# Mutations in a nanobody designed against a phage head closure protein

The starting design was a nanobody (VHH) modelled against a phage head closure protein from Bacillus infantis. Every structure and binding outcome described here was computed, and none was measured.

Target sequence: MNDILLFPSIVTVEDDLGQTEEIETYSNRVFCEKRPIAQTEFYQAGQAGIKPSRLLVVSVFDYSSQEKLMYNGKEYSVYRIYERPDDKVELYCEVRAGG

Starting nanobody sequence: EVQLVESGGGLVQAGGSLGLSCSASGLDFSTTAMGWYRQAPGKQREFVARIFSSGRPGYADTVKGRFTISRDNAKNTVYLQMNSLKPEDTAVYYCSSDGGPPGGYWGQGTLVTVSS

Co-folded model of the target and the binder:
Amino acid sequence: MNDILLFPSIVTVEDDLGQTEEIETYSNRVFCEKRPIAQTEFYQAGQAGIKPSRLLVVSVFDYSSQEKLMYNGKEYSVYRIYERPDDKVELYCEVRAGG
Amino acid sequence: EVQLVESGGGLVQAGGSLGLSCSASGLDFSTTAMGWYRQAPGKQREFVARIFSSGRPGYADTVKGRFTISRDNAKNTVYLQMNSLKPEDTAVYYCSSDGGPPGGYWGQGTLVTVSS
Repeated sequence: MNDILLFPSIVTVEDDLGQTEEIETYSNRVFCEKRPIAQTEFYQAGQAGIKPSRLLVVSVFDYSSQEKLMYNGKEYSVYRIYERPDDKVELYCEVRAGG
Repeated sequence: EVQLVESGGGLVQAGGSLGLSCSASGLDFSTTAMGWYRQAPGKQREFVARIFSSGRPGYADTVKGRFTISRDNAKNTVYLQMNSLKPEDTAVYYCSSDGGPPGGYWGQGTLVTVSS
């Protein structure tokens, strides 16, 4: 694996008044590999109204069932996964609409 | 052929509990990540919980601490224990293998209604 994606993390920040708040940032760096999406994925995901955009492979030990990620500066939703027998997980992603 | 059959849905009051189960056939259950998704009316299907072949669970943030997923490989069955239910948990709950098609499968769904 020679690429990186970012998973969300919750961080605690303190304001000037000493009060704390939790914010979500894309700060959890994880090694990944981009793979081609099979044509059958486009057919079957399209029947469910999903537009596949990226297939990203990570170690199963680095994946905590996060529902979204950032890759190359774009946000993606993970709409399905596949657990491989070699301790990898395939993350099937579609581009997140704004918000 | 692969079949995933959910059961256990019903009507429950807010704050209550409900257990779902899913019987799987036609797949290699012990090596397959299993899970639950849900779909509320007018919304997209969303991830709820997953259990990897190792037994390691994962949850959506909205259900952490309230829901528990488990599996029984001898019975080819995955379970979802839902506690502290809220009206926003109302949805059709779908059992899944590997997060659904094309690499996996969906069940027919079981309706859970949480009344206030």

Residues are numbered sequentially along each chain, without an antibody numbering scheme. In the starting model, CDR2 made most of the contacts. Its R50 hydrogen-bonded to target S65, S53 to target E83, and R56 to the backbone of target V60 and Y63, while F52 rested against target V60, Y63 and E83. Framework F47 lay against target S65 and E67. In CDR3, D98 met target Y82, and P102 met target Q44 and R80.

Each mutant was made from, and compared with, the best nanobody so far, called the reference.

## 1. Position 56

For the mutant with R to F at position 56, in CDR2, predicted affinity fell relative to the reference. No reliable pose emerged. Phenylalanine cannot replace the hydrogen bonds that arginine donated to the backbone of target V60 and Y63, which probably explains the loss.

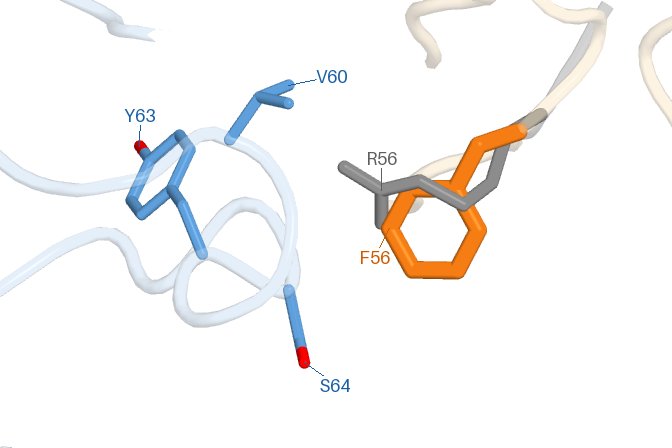
R to F at position 56 beside target V60, Y63 and S64, with the old side chain gray, the new one orange and target residues blue. Each close-up shows one of several predicted models, with close polar atoms joined by dashes; a bond that most other predictions lack is treated as absent in the text.

## 2. Position 56

Where R to Y at position 56 was made, predicted affinity dropped sharply. The pose was again uncertain. Tyrosine has a hydroxyl, but its rigid ring may be unable to deliver it to the target backbone that arginine reached.

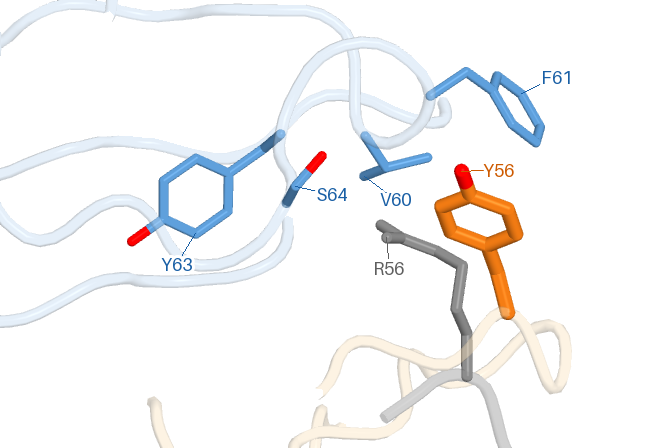
R to Y at position 56, with target V60, F61, Y63 and S64.

## 3. Position 53

The mutation S to D at position 53, in CDR2, was predicted to be strongly affinity-reducing. Serine had hydrogen-bonded to target E83 through both backbone and side chain. The mutant could not be placed confidently, plausibly because aspartate set one negative charge against another.

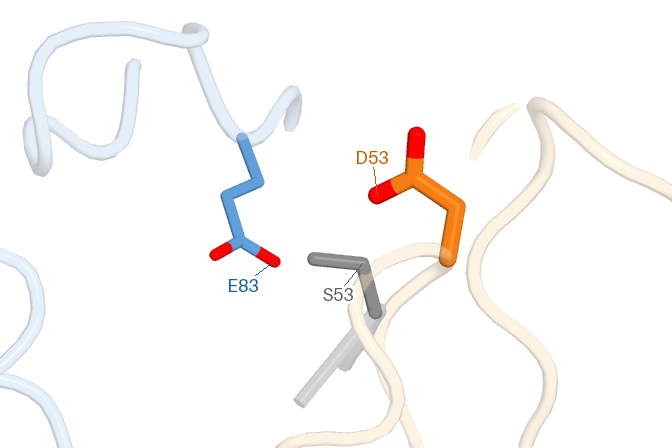
S to D at position 53, with target E83.

## 4. Position 33

Changing A to Y at position 33, in CDR1, made predicted binding much weaker. Alanine had only grazed target I81 and E83. The mutant had no dependable pose, suggesting too little room there for a ring.

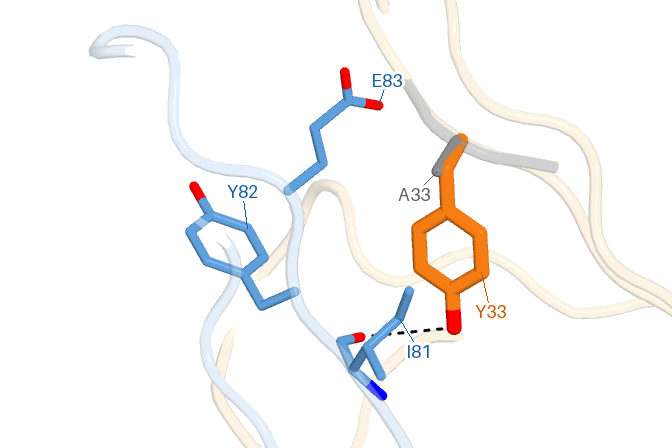
A to Y at position 33, with target I81, Y82 and E83.

## 5. Position 52

The mutant with F to Y at position 52, in CDR2, was expected to bind far worse. Phenylalanine had fitted against target V60, Y63 and E83, whereas tyrosine gave no convincing complex. The added hydroxyl may have been hard to accommodate in that snug site.

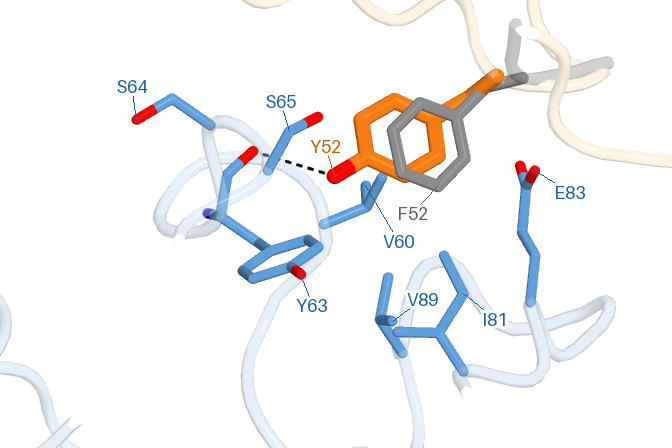
F to Y at position 52, with target residues including V60, Y63 and E83.

## 6. Positions 58 and 101

With G to D at position 58 (CDR2) and P to S at position 101 (CDR3), predicted affinity rose, and this mutant became the reference. Glycine had scarcely reached target S65, whereas D58 lay against target S64 and S65 and hydrogen-bonded to the latter's backbone and side chain. S101 brushed target R80, where proline had made no steady contact. Binder D98 gained target I81, and P102 lost target R80. The new hydrogen bonds are a plausible cause, but neither mutation was made alone.

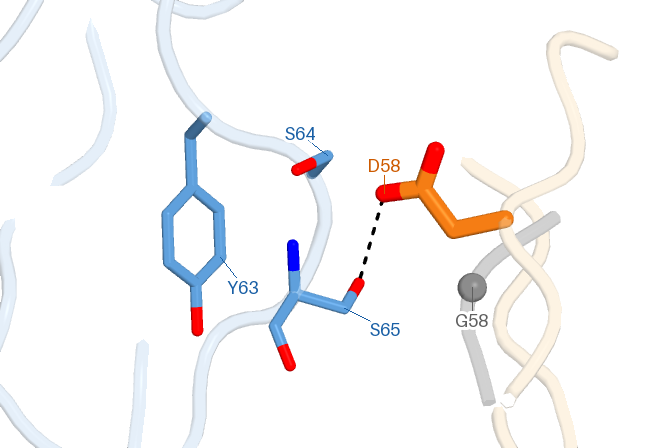
G to D at position 58, with target Y63, S64 and S65.

## 7. Position 54

Where S to R at position 54 was made, in CDR2, predicted affinity climbed. Serine had no lasting target contact, but the long, positive arginine formed a salt bridge with target D87, the likely source of the gain. The mutation was carried forward.

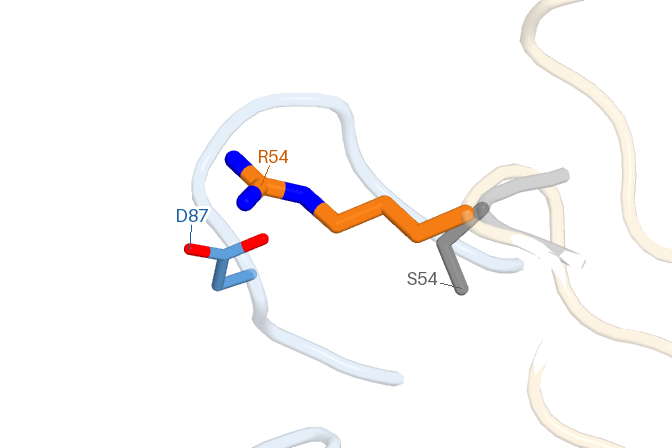
S to R at position 54, with target D87.

## 8. Position 56

The mutation R to K at position 56 was predicted to be roughly affinity-neutral and was not retained. Lysine kept the hydrogen bond to the target Y63 backbone, lost that to V60, and leaned on target F61. Binder F52 gained target I81, while D98 lost target Y82. A flexible, positive donor apparently sufficed where aromatic rings had not.

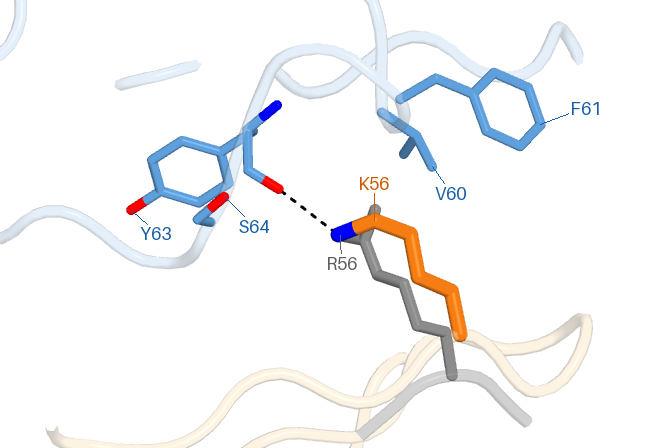
R to K at position 56, with target V60, F61, Y63 and S64.

## 9. Position 103

Changing G to F at position 103, in CDR3, made predicted binding stronger, giving a new reference. Glycine had only skimmed target R80. Phenylalanine nestled among target E41, Q44, A45, A48, I50, Y79 and R80, probably burying considerable nonpolar surface.

The rest of the loop adjusted. Binder G99 gained a backbone-to-backbone hydrogen bond with target I81, P102 moved from target Q44 to I50 and Y79, and D98 left target Y82.

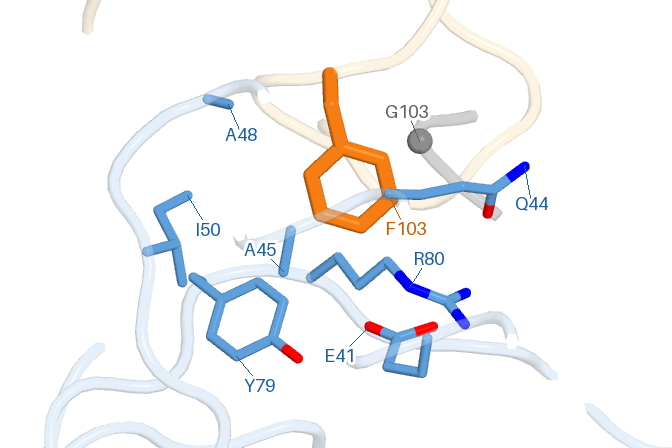
G to F at position 103, with the old binder laid onto the new pose and target E41, Q44, A45, A48, I50, Y79 and R80 drawn.

## 10. Positions 58 and 103

The mutant with D to Q at position 58 and F to I at position 103 was expected to bind far worse. I103 retained only target A48 from the ring's contacts. Q58 still hydrogen-bonded to target S65, but its backbone partner switched from S65 to Y63. Among other shifts, binder F52 lost its contact with target Y63, and R56 its hydrogen bond there. An underfilled pocket at 103 is plausible, although the two effects could not be separated.

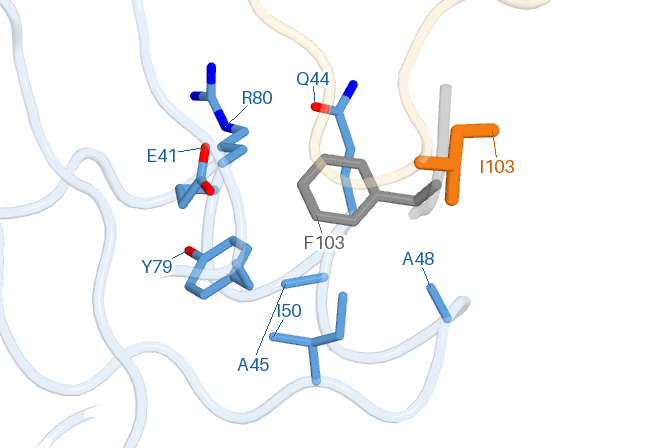
F to I at position 103, with target residues including A48, I50, Y79 and R80.

## 11. Position 58

For D to N at position 58, predicted affinity stayed about level, and the reference kept aspartate. Asparagine preserved the packing against target S64 and S65 and both hydrogen bonds to S65. Size and hydrogen bonding therefore seemed to matter more than charge.

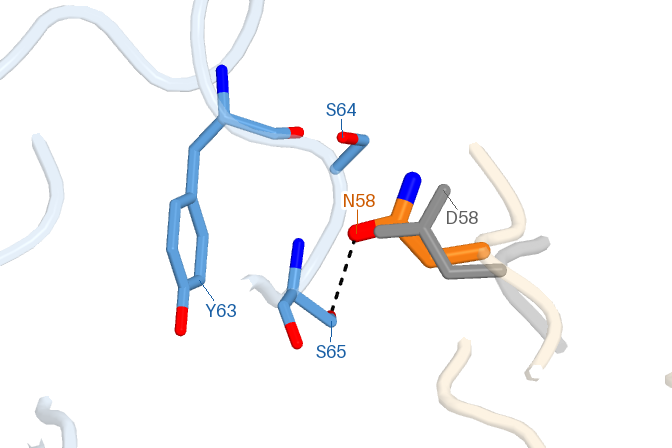
D to N at position 58, with target Y63, S64 and S65.

## 12. Position 50

Where R to D at position 50 was made, in CDR2, predicted affinity fell steeply. No trustworthy pose remained. Arginine had hydrogen-bonded to target S65 and lain against I81, a span that the short, oppositely charged aspartate presumably could not cover.

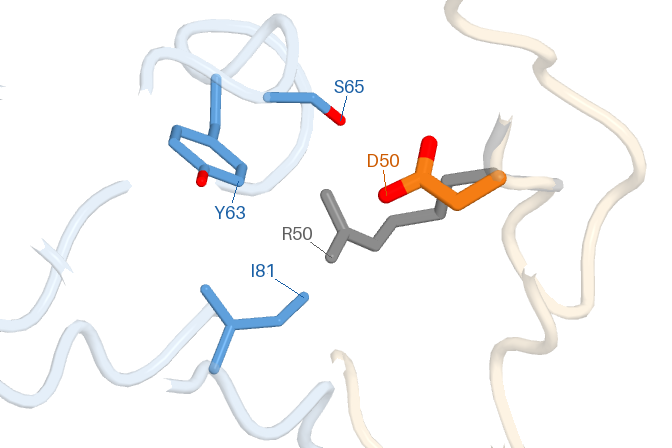
R to D at position 50, with the mutant laid onto the reference pose beside target Y63, S65 and I81.

## 13. Position 99

The mutation G to D at position 99, in CDR3, was predicted to be affinity-reducing. The backbone hydrogen bond to target I81 disappeared, and aspartate found no steady partner. Binder P102 also lost target Y79, and F103 lost target R80. Glycine may have allowed a close approach that a side chain disturbed.

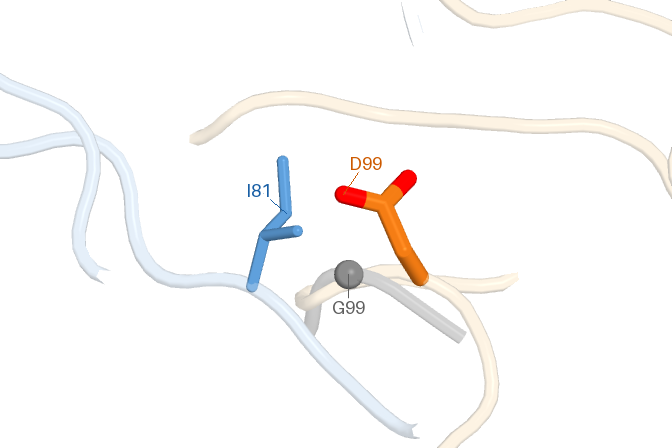
G to D at position 99, with target I81.

## 14. Positions 50 and 52

Combining R to K at position 50 with F to L at position 52 made predicted binding much weaker. K50 hydrogen-bonded to target Y63 instead of S65 and lost I81. L52 kept target E83 but not V60 or Y63. Binder D58 and G99 also lost their hydrogen bonds to the target backbone. The smaller side chains may have loosened the interface, though neither could be singled out.

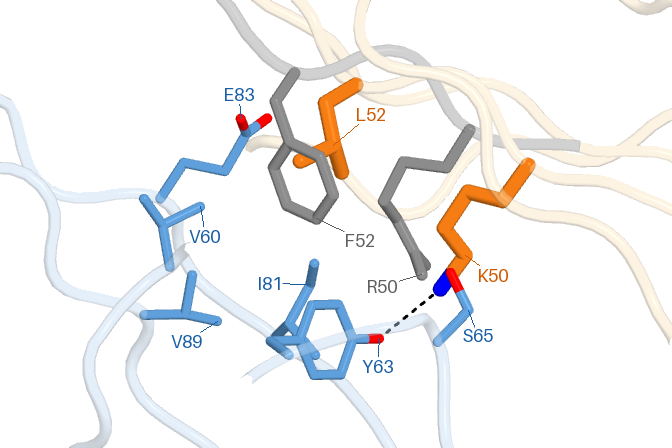
R to K at position 50 and F to L at position 52, with target residues including V60, Y63, S65, I81 and E83.

## 15. Position 58

The mutant with D to V at position 58 was expected to bind far worse. Valine touched only target S64, and its nonpolar side chain could not hydrogen-bond to S65. Binder G99 also lost its bond to target I81. Together with the asparagine result, this pointed to the value of a short polar group here.

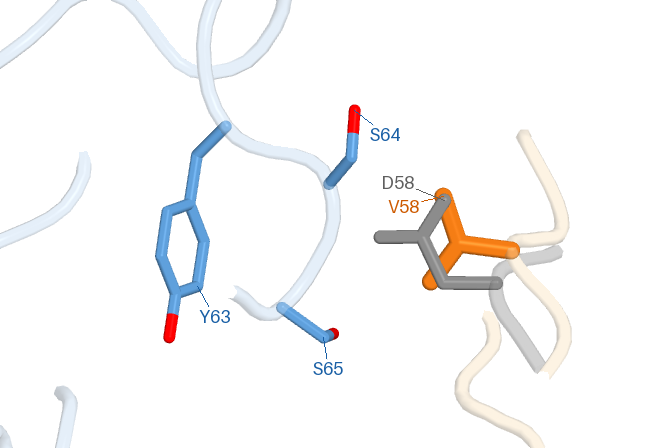
D to V at position 58, with target Y63, S64 and S65.

## 16. Position 31

For T to E at position 31, in CDR1, predicted affinity fell. Both residues only grazed target E83, and glutamate also brushed target P85. CDR3 contacts shifted, with the bond from G99 to target I81 among those lost. Repulsion from E83 is possible, but the local contacts did not clearly explain the result.

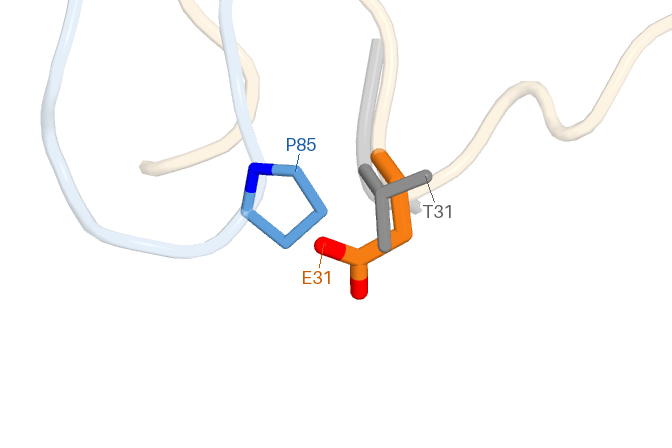
T to E at position 31, with target P85.

## 17. Positions 32 and 52

Where T to S at position 32 (CDR1) and F to Y at position 52 were made together, predicted affinity dropped markedly. S32, like threonine, hardly met target E83. Y52 kept target V60 and E83 but lost Y63, and binder A33, G99 and S101 also lost contacts. Tyrosine was the likelier cause, since it had been strongly unfavorable alone in the starting design.

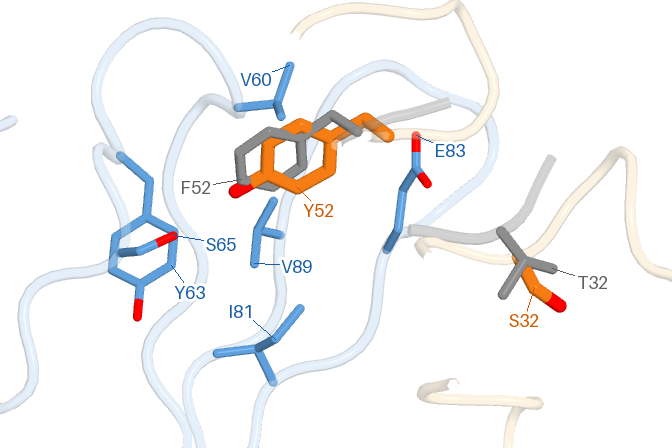
T to S at position 32 and F to Y at position 52, with target residues including V60, Y63 and E83.

## The final design and what the target favors

The best design was mutant 9, carrying S to R at position 54, G to D at position 58, P to S at position 101 and G to F at position 103. It was predicted to bind far better than the starting design, with a confidently modelled interface.

Final nanobody sequence: EVQLVESGGGLVQAGGSLGLSCSASGLDFSTTAMGWYRQAPGKQREFVARIFSRGRPDYADTVKGRFTISRDNAKNTVYLQMNSLKPEDTAVYYCSSDGGSPFGYWGQGTLVTVSS

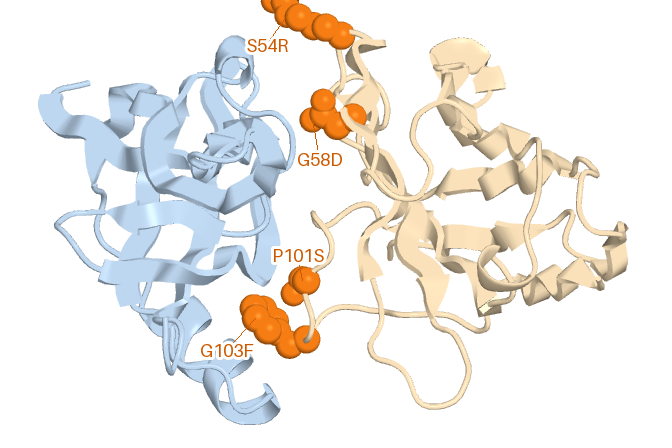
The final complex, with the target pale blue, the binder pale orange and side chains that differ from the start as orange spheres.

In CDR2, the predictions favored arginine at 50 reaching target S65 and I81, phenylalanine at 52 against target V60 and Y63, and serine at 53 bonding to target E83. They also favored arginine at 54 opposite target D87, arginine or lysine at 56 for the target backbone, and aspartate or asparagine at 58 for target S65. In CDR3, they favored glycine at 99 beside target I81 and phenylalanine at 103, between the target's helix around A45 and its strand at Y79 and R80.

They disfavored acidic residues at binder positions 31, 50, 53 and 99, tyrosine at 33 or 52, aromatic rings at 56, and valine at 58.